The target, a transposase IS30-like HTH domain-containing protein: MGLFKTKSQDGWKVNYIKEFNEMRDAYEEKLRVKQMEIESLKEEIEHLRLLRNNLKPKEKQIKDSDIEQIKELRNNGLSYREISKETSWSKATVCRVLNGLYD

The starting binder, a 93-residue minibinder: SEEREFRRQYRIYRRVADRMVDEIEERYDDAIDEKDEDKKAKALERVRDEIEDALRMYDEVRDFMRRVFRQDGDPELRELIDRADDVDDEINN

A model of the two together, with the target as the first chain:
Amino acid sequence: MGLFKTKSQDGWKVNYIKEFNEMRDAYEEKLRVKQMEIESLKEEIEHLRLLRNNLKPKEKQIKDSDIEQIKELRNNGLSYREISKETSWSKATVCRVLNGLYD
Amino acid sequence: SEEREFRRQYRIYRRVADRMVDEIEERYDDAIDEKDEDKKAKALERVRDEIEDALRMYDEVRDFMRRVFRQDGDPELRELIDRADDVDDEINN
């Protein structure tokens, strides 16, 4: 059946099917490659997030030198908020220091 | 004519399918260049969803062609349509 040189009388239908198949094959290959690349990149991003979270330092422990710095700034007239900004300690930590909880 | 009516519908599907690929490529390139990990992940997720939509569009065009050409009885048309089905099954596996 397919050995005849003459196409069927509906040659335009064959042409559209072939055109579609060629376009689909080219585009689907490209899209499937991008699909695989996206999944690989998403896995890489997730691994980096886990590493960052596991390597993220815990909140540093307050030391005697930090306590003295906070007390010195208070003696210089800074508010709890100003001390917190200057030292990068939370206001709650500053409050605890100034109320003697670390003494 | 029959060809003219088919061509009108096919050209609509084709234009949409071509545009989807172009938009996917542009958004993929933008997503790859994103420096923020969270934004990059979200952008890649959107591109993945668009790829799935584009793949469904090609299934819709094939199904349209299968419906229109199903009753012709032309062995060459049936073979070409069946080849499209074989490719689709492989991709979905």

The site is a long helical stretch of the target, from about Trp12 to Arg52. One end is rich in aromatics (Trp12, Tyr16, Phe20), and farther along runs an aliphatic stripe (Leu31, Ile38, Leu41, Ile45) bordered by polar and charged residues. The binder lays helices 1 and 2 along it, with support from helix 3. All structures and outcomes here are computed, with predicted complexes judged at the interface, and nothing is measured. Each step changes the baseline, meaning the best binder so far.

Here's what Leu55 to Tyr does in step 1: it raises predicted affinity. This helix 2 leucine rests against target Glu28, Leu31 and Arg32, while the tyrosine keeps only Glu28. A ring with a polar tip may suit these charged surroundings, but the contacts don't explain the gain. Tyr55 joins the baseline.

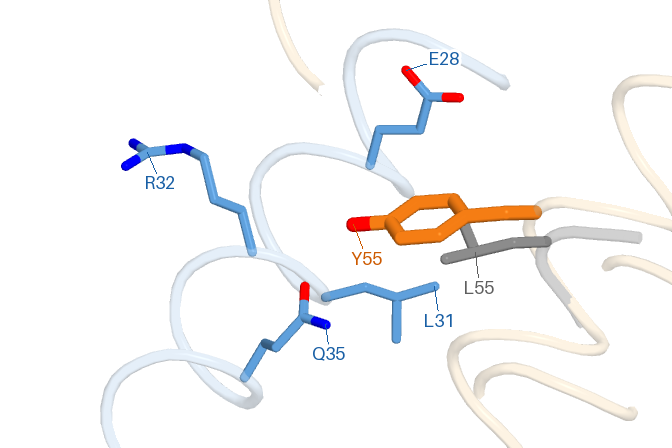
Leu55 to Tyr, with the old side chain gray, the new one orange, and target Glu28, Leu31, Arg32 and Gln35 blue. Here and below, any dashes link polar atoms that lie close in one sampled model; the discussion ignores those that don't recur across predictions.

Step 2 is Ile12 to Leu, Ile51 to Val and Asp88 to Arg, and the prediction is far worse. No reliable binding arrangement emerges. Beforehand, Ile12 has no steady partner, Asp88 sits near target Glu28, and Ile51 nestles against target Leu31 and Gln35. Shortening that central isoleucine is a plausible culprit, though it isn't tested alone.

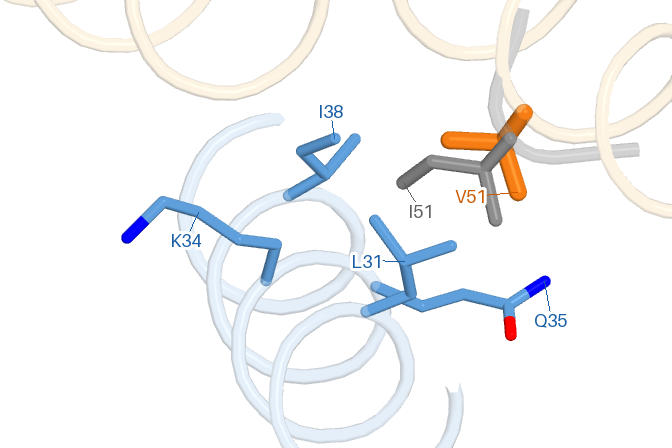
Ile51 to Val, overlaid on the earlier pose, with target Leu31, Lys34, Gln35 and Ile38.

Carrying Ala84 to Phe in step 3, the binder is expected to bind much like the baseline. The helix 3 alanine only grazes target Asn21 and Arg24, whereas the ring reaches Ile17 and Phe20. Binder Ile81 loses target Ile17, however, so one contact may simply replace another. Ala84 stays.

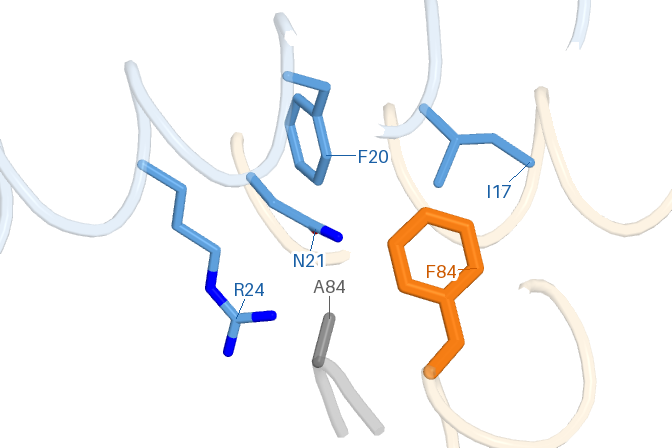
Ala84 to Phe, with target Ile17, Phe20, Asn21 and Arg24.

In step 4, Tyr28 to Phe and Tyr58 to Phe together raise predicted affinity. Each removes a hydroxyl and keeps the ring. On helix 1, Phe28 still covers target Lys34, Glu37, Ile38 and Leu41, giving up a hydrogen bond to Glu37. On helix 2, Phe58 keeps target Arg24, Tyr27, Glu28 and Leu31 but loses Met23 in this model. Less polar rings may be cheaper to bury, though either change could be responsible. Both carry forward.

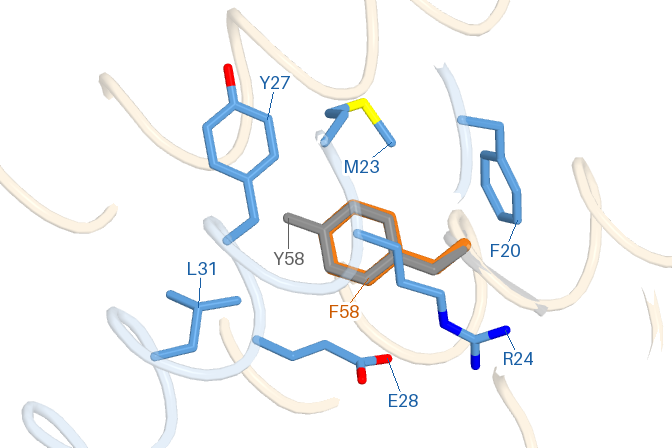
Tyr58 to Phe, the old binder overlaid on the new pose, with target Phe20, Met23, Arg24, Tyr27, Glu28 and Leu31.

Step 5 repeats Ala84 to Phe on the new baseline, and the computed call is no real difference. The ring again finds target Ile17 and Phe20, while binder Asp59 loses its salt bridge to target Arg24 and binder Tyr55 stops packing against target Gln35. Gains and losses seem to cancel, and the change is dropped.

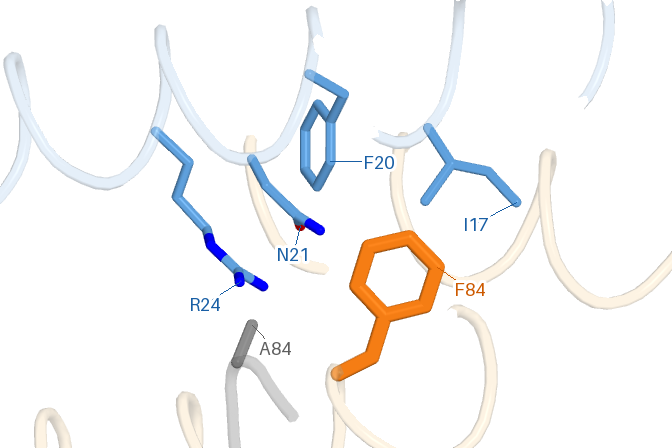
Ala84 to Phe, beside target Ile17, Phe20, Asn21 and Arg24.

With Tyr10 to Phe, Glu52 to Arg and Asp88 to Arg in step 6, the binder is predicted to roughly match the baseline. Phe10 holds on to target Tyr16 and Phe20 and adds Glu19, and position 52 has no steady partner either way. Arg88 removes a like-charge pairing with target Glu28 but hardly reaches it. Meanwhile binder Tyr55 loses target Leu31 and a hydrogen bond to Gln35. Nothing is kept, though Arg88 now looks an unlikely sole cause of step 2's result.

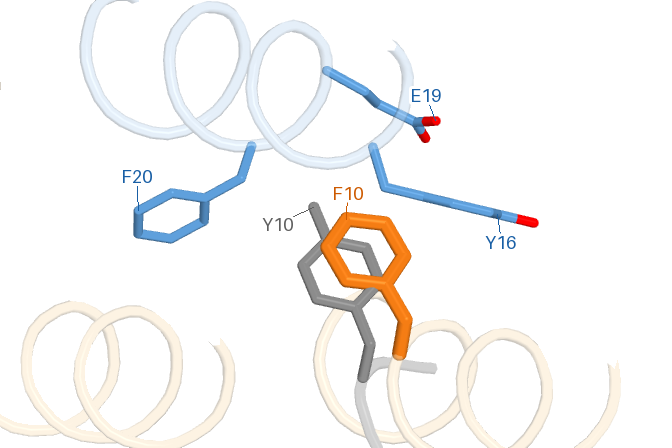
Tyr10 to Phe, with target Tyr16, Glu19 and Phe20.

Here's what Leu80 to Gln does in step 7: it leaves predicted affinity about unchanged. The helix 3 glutamine retains a backbone hydrogen bond to target Asn21, adds a side-chain one, and touches target Ile17 and Lys18. The new bond may only repay the cost of shedding water. Leu80 stays.

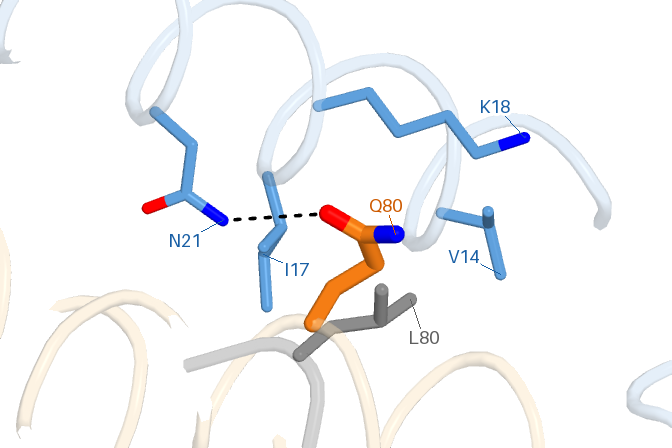
Leu80 to Gln, with target Val14, Ile17, Lys18 and Asn21.

Step 8 combines Tyr10 to Gly, Ile24 to Asp and Lys40 to Asn, and the prediction is far worse. The binder can't be placed with confidence. The original residues touch three separate parts of the target: Tyr16 and Phe20, then Leu31, then Ile45. Glycine removes a ring and tends to destabilize helices, aspartate puts charge against a leucine, and asparagine lacks lysine's reach. Any of these could contribute, and all are discarded.

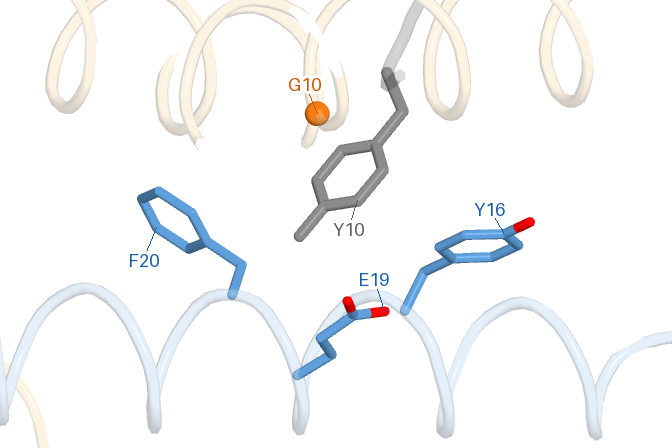
Tyr10 to Gly, overlaid on the earlier pose, with target Tyr16, Glu19 and Phe20.

Carrying Ala41 to Gln and Val61 to Lys in step 9, the design is expected to bind much more weakly. Position 41 trades packing on target Ile45 for a hydrogen bond to Arg49. Lys61 still meets target Phe20 and bonds to Tyr16, but brings charge into the aromatic patch. Helix 1 also loses salt bridges to target Lys13 and Glu19. The new bonds probably can't pay for polar groups in nonpolar spots, and the baseline stands.

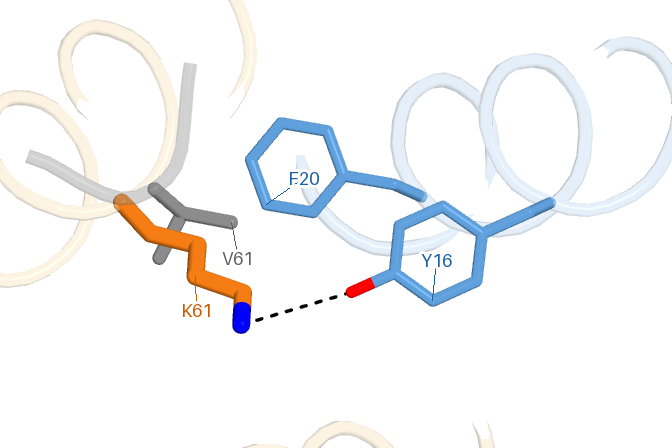
Val61 to Lys, with target Tyr16 and Phe20.

In step 10, Leu44 to Ile, Tyr55 to Met and Arg83 to Ile leave modelled affinity about where it is. Ile44 keeps target Ile38 and Leu41 but drops Lys42, Met55 keeps target Glu28 and Leu31 but drops Gln35, and position 83 is marginal either way. New packing elsewhere on target Lys34 and Ile38 may compensate. None is adopted.

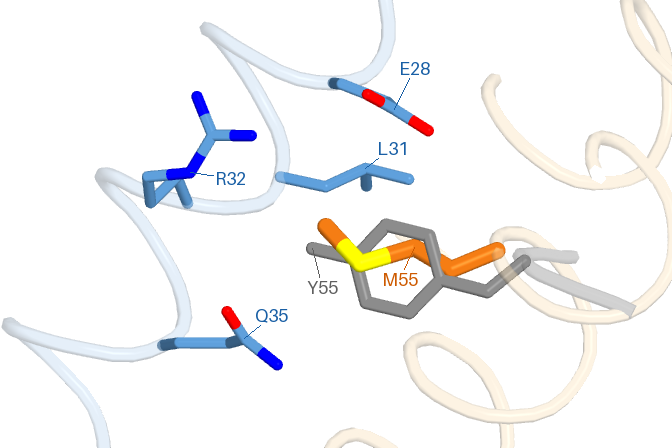
Tyr55 to Met, with target Glu28, Leu31, Arg32 and Gln35.

Step 11 is Glu37 to Ile, Arg48 to Tyr and Val87 to Leu, and the computed call is better. On helix 2, Ile37 gives up a salt bridge to target Arg52, which binder Asp38 picks up, and lies against target Leu48 and Arg49. Binder Arg48 pairs with target Glu39 but sits close to the positive Lys42; the tyrosine instead spreads over target Gln35, Ile38 and Glu39. Position 87 makes no steady contact. Broader packing and less repulsion plausibly help, though the credit can't be divided. All three enter the baseline.

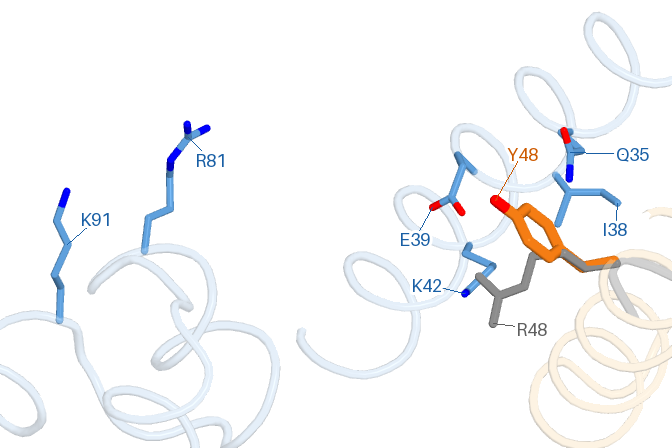
Arg48 to Tyr, with target residues including Gln35, Ile38, Glu39 and Lys42.

With Phe6 to Met and Ile51 to Tyr in step 12, predicted binding is much weaker. Met6 still touches target Trp12 and Tyr16, but without a ring. Tyr51 keeps target Leu31 and shifts from Gln35 to Lys34 and Ile38. Several helix 1 contacts rearrange too, suggesting that extra central bulk or the lost ring disturbs the fit. Neither is kept.

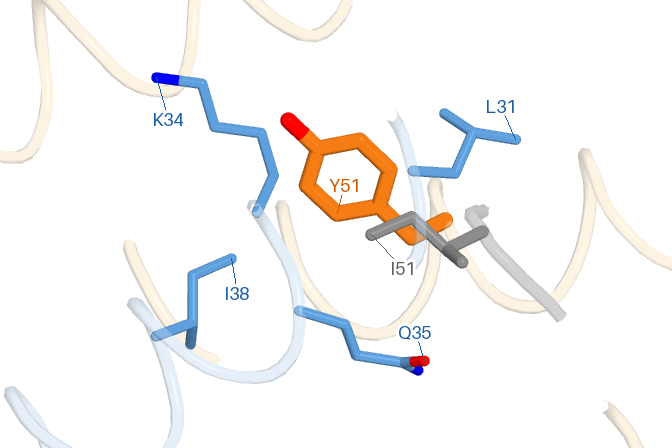
Ile51 to Tyr, with target Leu31, Lys34, Gln35 and Ile38.

Here's what Glu25 to Val does in step 13: it keeps predicted affinity about the same. The helix 1 glutamate lies along target Lys30 and Lys34, forming a salt bridge with the former, while valine only brushes them. That bridge seems to be worth little, as is common for surface ion pairs. Glu25 stays.

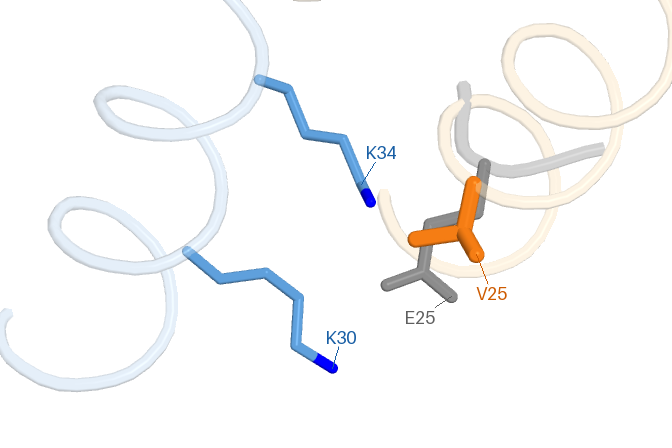
Glu25 to Val, with target Lys30 and Lys34.

Step 14 is Asp88 to His, and the prediction is no real difference. Histidine replaces the like-charge approach to target Glu28 with packing and a hydrogen bond to target Arg24. Binder Tyr10 loses target Phe20, which may offset that. The baseline is unchanged.

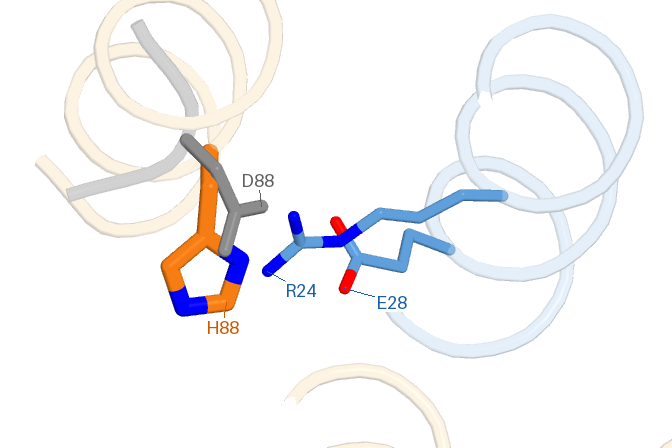
Asp88 to His, with target Arg24 and Glu28.

Carrying Ile51 to Gln, Arg62 to Trp and Asp74 to Trp in step 15, the design is expected to bind more weakly. Trp62 adds target Ile17 to its Phe20 contact, and Trp74 reaches from a loop to target Asp10 and Val14. Gln51 keeps its neighbors and bonds to the backbone of target Leu31, but binder Tyr48 loses target Ile38 and Glu39. A more polar, looser center may outweigh the tryptophans' contacts. All three are dropped.

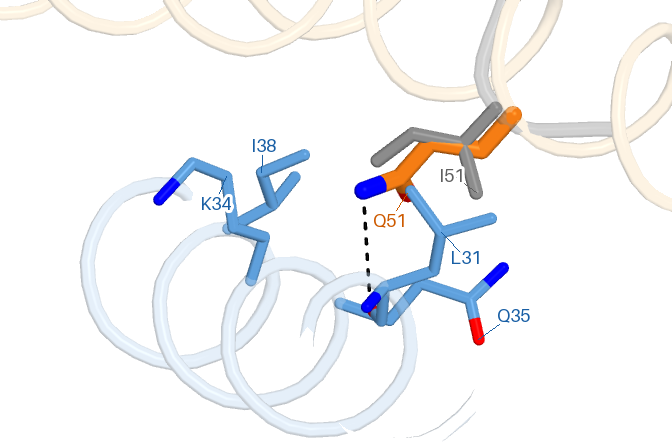
Ile51 to Gln, with target Leu31, Lys34, Gln35 and Ile38.

In step 16, Leu44 to Gln, Tyr48 to Ile and Glu52 to Arg lower predicted affinity. Gln44 loses target Leu41, Ile48 loses target Glu39, and Arg52 lacks the hydrogen bond that Glu52 now makes to target Gln35. Arg52 is tolerated in step 6, so thinner packing is a reasonable suspect, although that earlier baseline has no such bond to lose. The baseline stands.

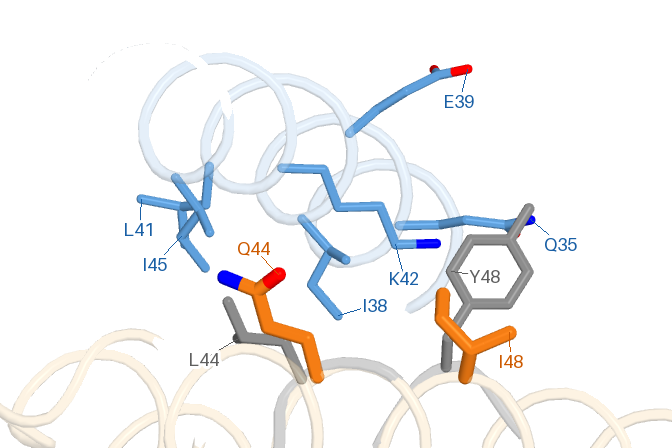
Tyr48 to Ile and Leu44 to Gln, with target Gln35, Ile38, Glu39, Leu41, Lys42 and Ile45.

The best design is the one from step 11, carrying Phe28, Ile37, Tyr48, Tyr55, Phe58 and Leu87. It is predicted to be far better than the start, with a confidently modelled interface: SEEREFRRQYRIYRRVADRMVDEIEERFDDAIDEKDIDKKAKALERVYDEIEDAYRMFDEVRDFMRRVFRQDGDPELRELIDRADDLDDEINN

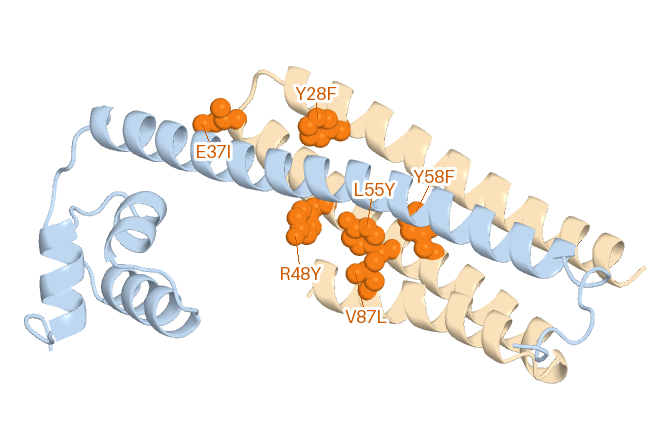
The final complex, with the target pale blue, the binder pale orange, and side chains that differ from the start as orange spheres.

For this target, the predictions favor nonpolar packing along the whole helix. Binder Phe6, Tyr10, Val61, Met65 and Phe69 cover the aromatic end, while Ile24, Ala41, Leu44, Val47 and Ile51 follow the aliphatic stripe. They favor phenylalanines at binder positions 28 and 58, tyrosine over leucine at 55, and, in combination with Leu87, uncharged packing residues at 37 and 48.

Binder position 51 looks best left as isoleucine, since every variant with a smaller, bulkier or polar residue there fares worse, although always alongside other changes. Extra contacts from binder positions 80, 84 and 88 bring no clear predicted gain, and the salt bridge from 25 appears dispensable. Above all, the predictions argue against putting glycine, charges or polar side chains into the main hydrophobic face, even when they add a hydrogen bond.